The target is the Hypervirulence associated protein TUDOR domain-containing protein from Dreissena polymorpha.

Target sequence: MTLWAAQARTAKFVGRQIRHKWIVDKETKKSKWYIGTVIDVVSGKDGDPQAVHEVLYKGEDNPYEVDGLQRDLDEGSLKFVDI

Starting minibinder: DLAPYRLDANPNDYAMLRFPAPPSPENRARAIEAFERQLPESEREEFRQAVRSGGPRIVFRAAQ

The predicted pose of the binder on its target:
């Protein structure tokens, strides 16, 4: 596998701002989009399907451990914020 | 059904709860409370002491 193919397959989340969809009410299945910054990877390699990242969401004082970022990117429930 | 679960096979973490709610202090507390209610009563005090000492590691994963 070439270098460019490996990078295309493995997204780089660390240092990126994201828009991330979460279900906020289990009864109604209501969802909201949150803005966050991926500040680190704490388990696995950045972008691995099983990686655990640290994400600081806008309005929060502390980062949180979140996994499934590559799955959510692939499904469209996570998007990079380029602006 | 936002009940947390524990990953036994995490290579660097012997106790971790996964919770399908947006990360927040409130949802961390909910995950801890939900897990505690799943424990036998005889194990709950030991769990509460562990929470006071730093608590279990909570990993949030967005629900689909």
């Amino acid at each position: 596998m070439t270098l460019w193919a490996a990078q295309a397959r493995t997204a780089k989340f660390v240092g990126r701002q994201i828009r991330h969809k979460w279900i906020v009410d289990k009864e109604t299945k209501k969802s909201k989009w949150y803005i966050g910054t991926v500040i680190d990877v704490v388990s696995g390699k950045d972008g691995d399907p099983q990686a655990v990242h640290e994400v600081l969401y806008k309005g929060e004082d502390n980062p949180y451990e979140v996994d499934g970022l590559q799955r959510d990117l692939d499904e469209g429930s996570l998007k990079f914020v380029d602006i | 059904d936002l009940a947390p679960y524990r990953l036994d096979a995490n290579p660097n973490d012997y106790a971790m709860l996964r919770f399908p709610a947006p990360p927040s202090p409130e949802n961390r507390a909910r995950a801890i409370e939900a897990f505690e209610r799943q424990l036998p009563e005889s194990e709950r005090e030991e769990f509460r002491q562990a929470v006071r000492s730093g608590g279990p590691r909570i990993v949030f994963r967005a629900a689909q």

All structures here, and all gains or losses in binding, are computed rather than measured.

## Mutant 1

In the starting baseline, Arg18 forms a salt bridge with target Asp67, Pro23 rests against target Trp22, Tyr57 and Tyr64, and Ala62 contacts target Trp22 and Arg71. What do R18L, P23L and A62Q do, alongside D1A outside the interface?

Predicted affinity decreases sharply, and the baseline stays. No reliable bound structure emerges, but a lost charge pair and crowding around target Trp22 are plausible causes.

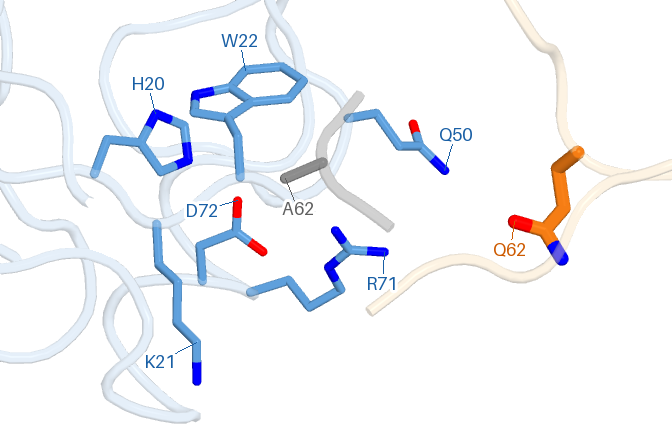
A62Q overlaid on the baseline pose near target Trp22 and Arg71, with the old side chain gray, the new orange and target residues blue. Each close-up shows one of several predicted models, with close polar atoms joined by dashes; the text goes by what most predictions agree on, which may be fewer bonds.

## Mutant 2

Binder Asn12 has no steady target contact, while Pro25, in the first helix, grazes target Glu60 and Tyr64. How do N12D and P25A fare?

They are predicted to improve binding, and both join the baseline. Ala25 makes a backbone hydrogen bond to target Tyr64, perhaps because alanine has the amide hydrogen that proline lacks. Asp12 gains no contact, though it may contribute.

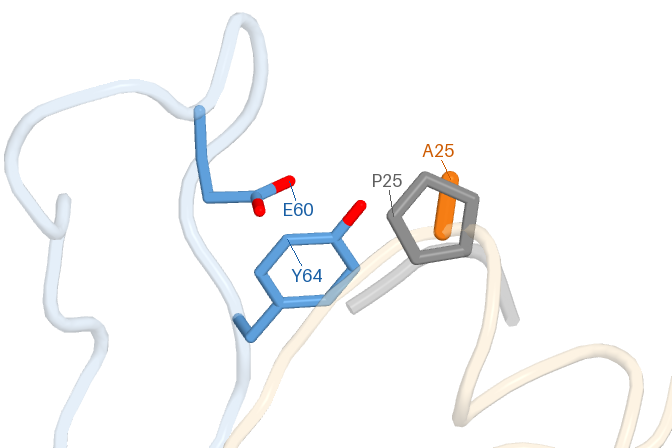
P25A beside target Glu60 and Tyr64.

## Mutant 3

In a binder loop, Ala21 brushes target Trp22, and Pro22 lies against target Trp22, Val24 and Tyr34. What follows from A21G and P22S?

The mutant is predicted to bind far worse. Ser22 loses target Val24, although Gly21 now also brushes target Ile23 and binder Asp1 pairs with target Lys26. A looser, more polar loop probably suits this hydrophobic patch poorly.

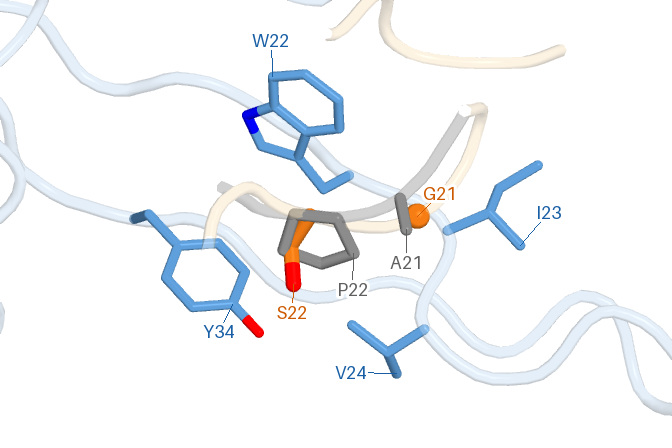
P22S and A21G with target Trp22, Ile23, Val24 and Tyr34.

## Mutant 4

Binder Pro23 and Phe60 both touch target Trp22 and Tyr64, and Phe60, on the second strand, shares backbone hydrogen bonds with target Glu65 and Asp67. What happens with P23Y and F60G?

The pair is expected to reduce affinity greatly, leaving no dependable pose. Glycine removes an aromatic ring and may loosen the strand, while tyrosine may not fit proline's space.

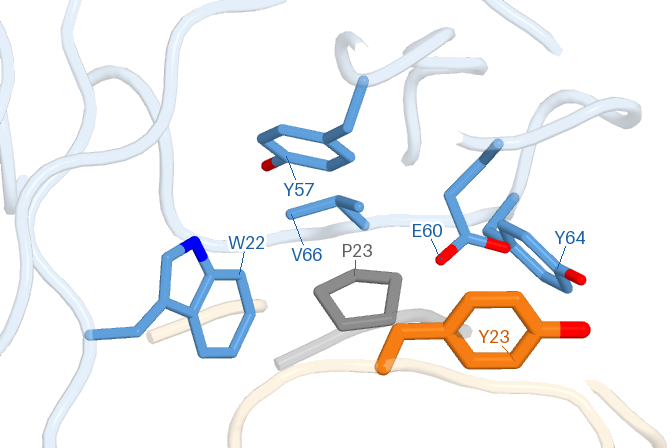
P23Y overlaid on the baseline pose near target Trp22, Tyr57 and Tyr64.

## Mutant 5

Binder Pro22, Phe60 and Ala62 all meet target Trp22, while terminal Gln64 hydrogen-bonds to target Asp72 and Glu75. How do P22I, F60K, A62K and Q64Y perform?

They underperform badly in silico, and the binder's placement is uncertain. Burying charged lysines against tryptophan could be costly.

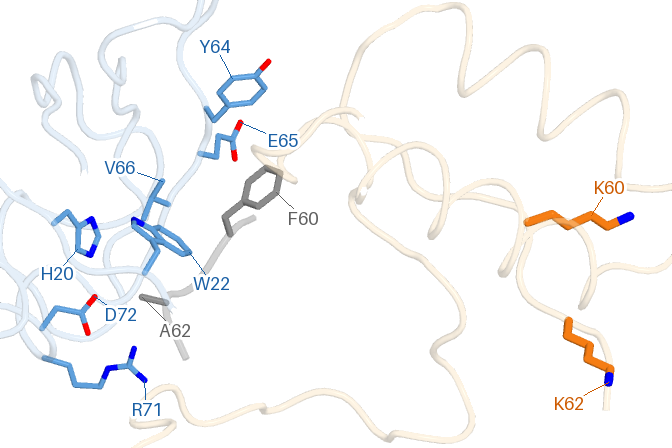
F60K and A62K overlaid on the baseline pose near target Trp22, Tyr64 and Arg71.

## Mutant 6

Binder Leu2 skims target Lys26, Arg18 pairs with target Asp67, Ser24 skims target Glu60 and Tyr64, and Ala63 touches target Ile23. What comes of L2T, R18K, S24P and A63N?

Predicted affinity decreases steeply, with no trustworthy pose to explain why. Lysine keeps the charge but may lack arginine's reach, and proline could distort the loop.

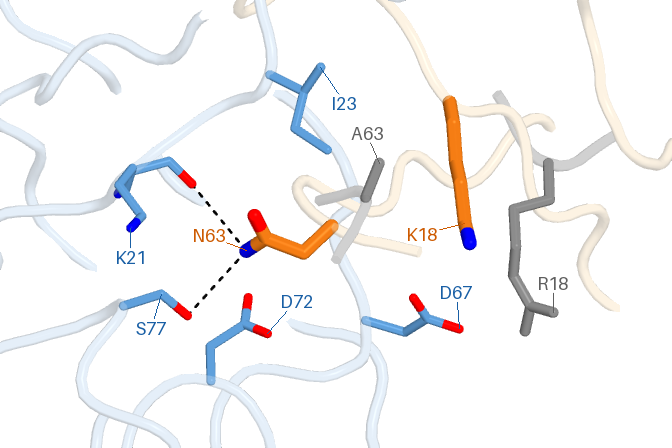
A63N and R18K with target Ile23 and Asp67.

## Mutant 7

Binder Arg57 and Arg61 form salt bridges with target Glu65 and Asp67, respectively, while Ala62 and Gln64 contact target Arg71. What do R57I, R61L, A62Y and Q64L do?

They are predicted to impair binding severely, and no clear binding arrangement remains. Hydrophobic replacements cannot pair with the acidic residues, which probably contributes.

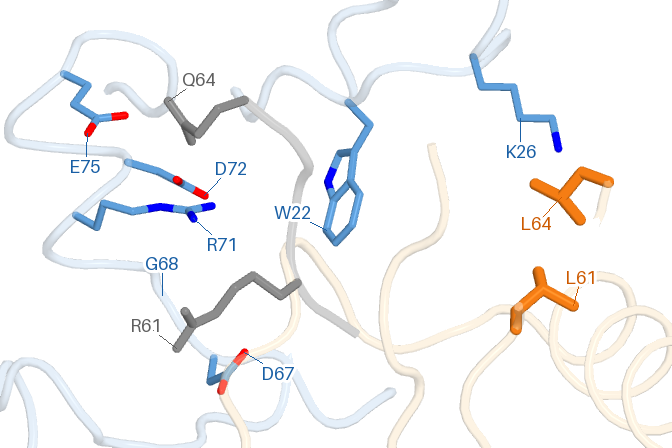
R61L and Q64L overlaid on the baseline pose near target Asp67, Arg71 and Glu75.

## Mutant 8

Binder Ala25 hydrogen-bonds through its backbone to target Tyr64, and Phe60 sits against that tyrosine and target Trp22. How do A25S and F60S fare?

This mutant is predicted to bind much worse and cannot be placed reliably. Serine can offer the same backbone bond as alanine, so the missing phenyl ring is the likelier cause.

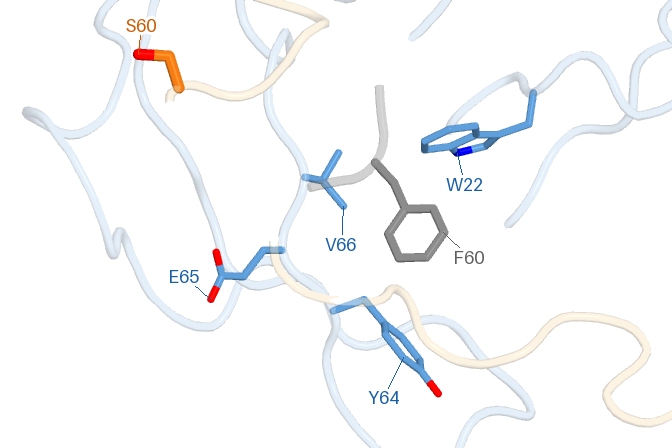
F60S overlaid on the baseline pose near target Trp22 and Tyr64.

## Mutant 9

Binder Leu2 grazes target Lys26, Ala25 bonds to target Tyr64, Arg61 pairs with target Asp67, and Gln64 bonds to target Asp72 and Glu75. What follows from L2R, A25M, R61N and Q64M?

Predicted affinity decreases markedly. Met25 keeps the backbone bond, but Asn61 trades the salt bridge for hydrogen bonds to target Asp67 and Arg71, and Met64 disengages. Binder Pro22 also loses target Tyr34. Weaker polar anchoring may be responsible.

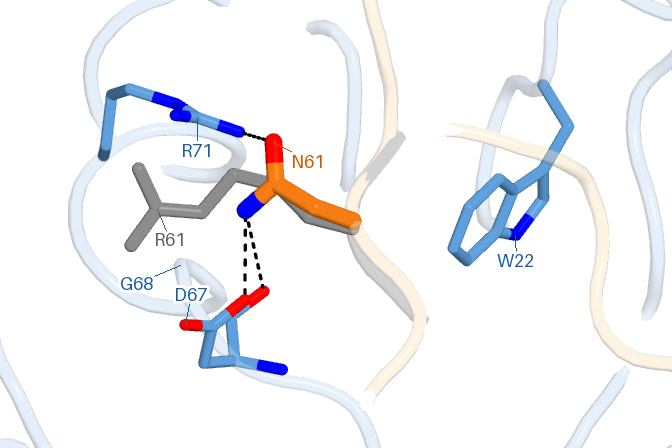
R61N beside target Asp67 and Arg71.

## Mutant 10

Binder Arg18 and Arg61 both pair with target Asp67, Pro20 brushes target Ile23, and Gln64 reaches target Arg71, Asp72 and Glu75. What happens with R18N, P20A, R61N and Q64A?

In silico, the mutant underperforms by a wide margin. Both salt bridges disappear, as do Gln64's hydrogen bonds and Ala62's bond to target Arg71. Asn61 hydrogen-bonds to target Asp67 and Arg71, apparently too little compensation.

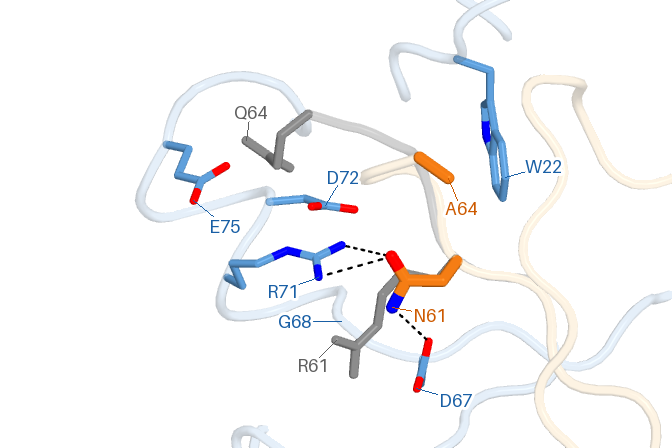
R61N and Q64A with target Asp67, Arg71, Asp72 and Glu75.

## Mutant 11

Binder Pro22 and Ala62 lean on target Trp22, whereas Leu2 and Ser24 make only glancing contacts. How do L2F, P22L, S24D and A62I perform?

They are expected to reduce affinity substantially, and the pose is unresolved. Larger side chains may crowd the tryptophan, and Asp24 may repel target Glu60.

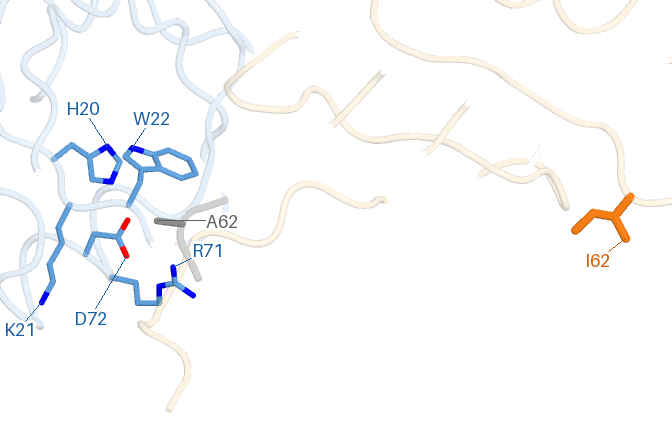
A62I overlaid on the baseline pose near target His20, Trp22 and Arg71.

## Mutant 12

Binder Ala21 lightly touches target Trp22, and Pro23 nestles among target Trp22, Tyr57 and Tyr64. What do A21T and P23K do?

The mutant is predicted to bind far worse, with no convincing complex. A flexible, charged lysine probably suits this aromatic cluster less than proline's compact ring.

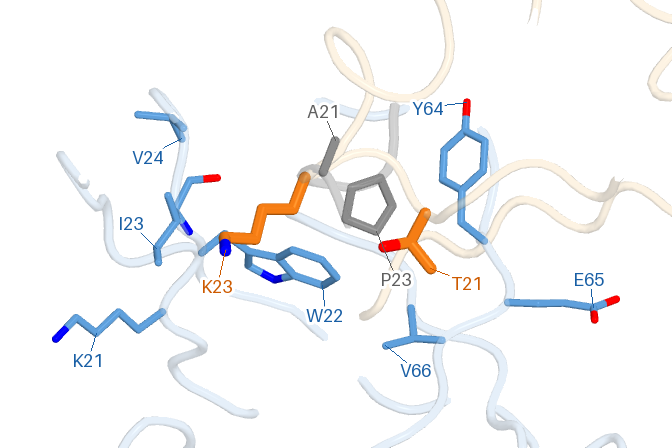
P23K and A21T overlaid on the baseline pose near target Trp22 and Tyr64.

## Mutant 13

Binder loop residues Tyr5, Ala9, Tyr14 and Ala15 have no lasting target contact. What comes of Y5T, A9L, Y14F and A15Y?

Predicted affinity increases, and all four mutations enter the baseline. The new residues make no steady target contact either, so contacts do not explain the gain. They might stabilize the binder's fold.

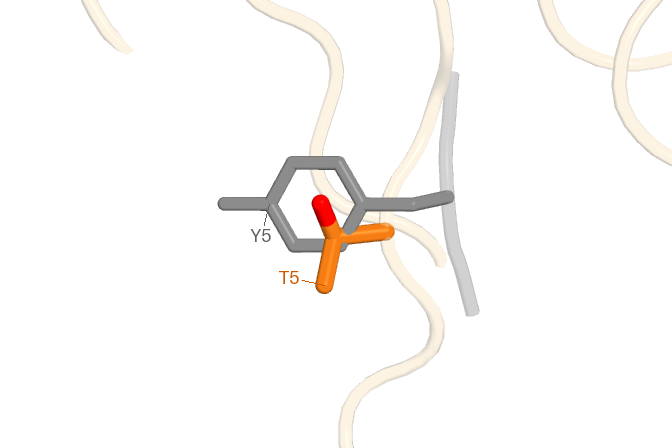
Y5T, with no target residue close enough to draw.

## Mutant 14

On the binder's first strand, Met16 lacks a steady target partner and Arg18 pairs with target Asp67. Binder Pro23 and Phe60 share target Trp22 and Tyr64. How do M16L, R18L, P23A and F60W fare?

They are predicted to impair binding heavily against the new baseline, and no pose is dependable. Leucine cannot form the salt bridge, and resizing both packing residues may spoil their fit.

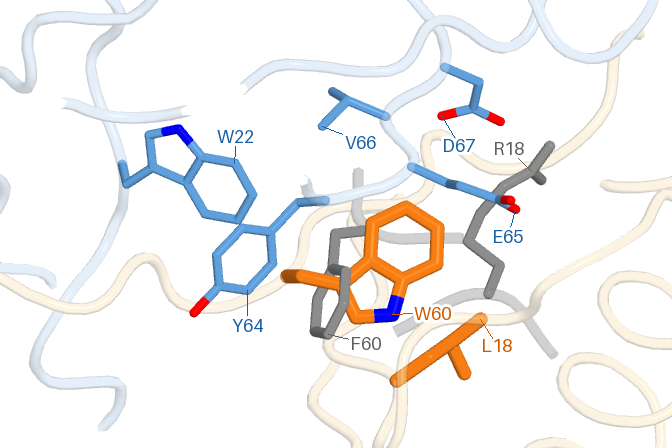
F60W and R18L with target Trp22, Tyr64 and Asp67.

## Mutant 15

Binder Ala21 skims target Trp22, while Ala62 rests on it and makes a backbone hydrogen bond to target Arg71. What follows from A21P and A62I?

Predicted affinity decreases greatly, leaving the new contacts uncertain. Branched isoleucine may be too bulky here, or proline may bend the loop unfavorably.

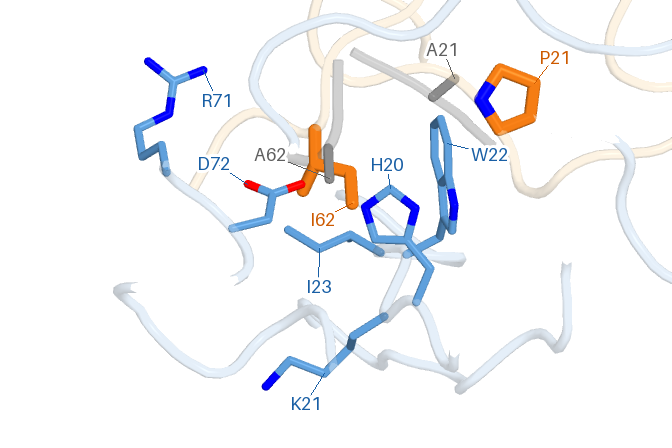
A62I and A21P with target Trp22, Ile23 and Arg71.

## Mutant 16

Binder Leu2 lies against target Lys26, Pro22 covers target Trp22, Val24 and Tyr34, and Arg57 and Arg61 pair with target Glu65 and Asp67. What happens with L2F, P22Q, R57Q and R61Q?

The mutant strongly underperforms in silico and has no reliable pose. Glutamine, polar but neutral, probably replaces neither proline's packing nor arginine's charge.

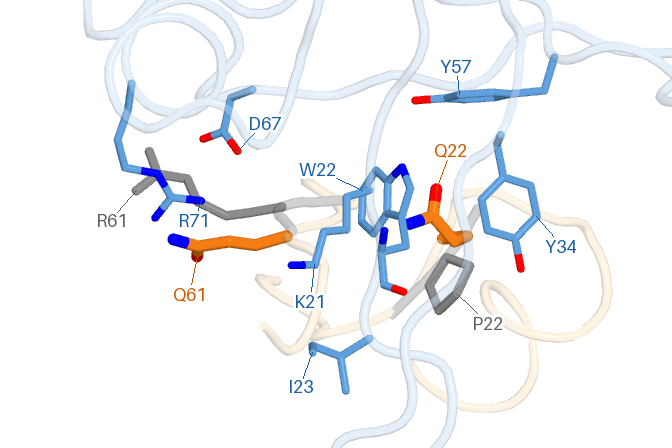
R61Q and P22Q overlaid on the baseline pose near target Trp22, Tyr34 and Asp67.

## What the predictions favor

The best design is mutant 13, which carries Y5T, A9L, N12D, Y14F, A15Y and P25A and is predicted to bind far better than the start.

Final sequence: DLAPTRLDLNPDDFYMLRFPAPPSAENRARAIEAFERQLPESEREEFRQAVRSGGPRIVFRAAQ

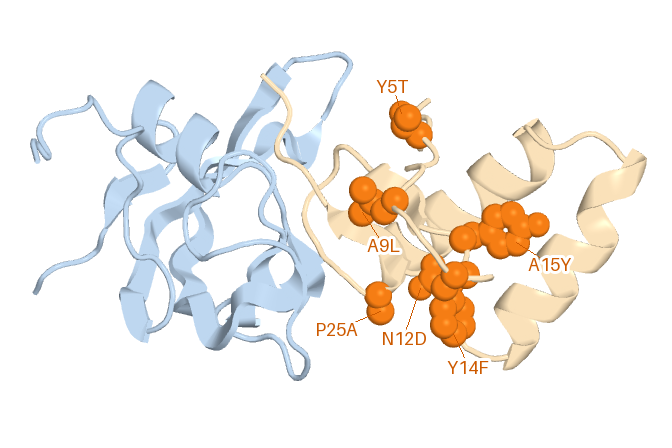
The final complex, with the target pale blue, the binder pale orange and side chains that differ from the start as orange spheres.

The predictions favor compact prolines at binder positions 22 and 23, phenylalanine at 60 and a small alanine at 62, all gathered around target Trp22. Binder Val59 and the backbone of Phe60 lie along the target strand from Glu65 to Asp67, whose acidic side chains pair with binder arginines at 18, 57 and 61. Position 25 appears to suit a residue whose backbone can bond to target Tyr64.

Because the mutations came in groups, these individual roles are inferences. The predicted gains came from changes at the edge of the interface or outside it. The predictions argue against neutralizing the arginines, loosening the proline loop, or changing the size or polarity of the side chains around target Trp22.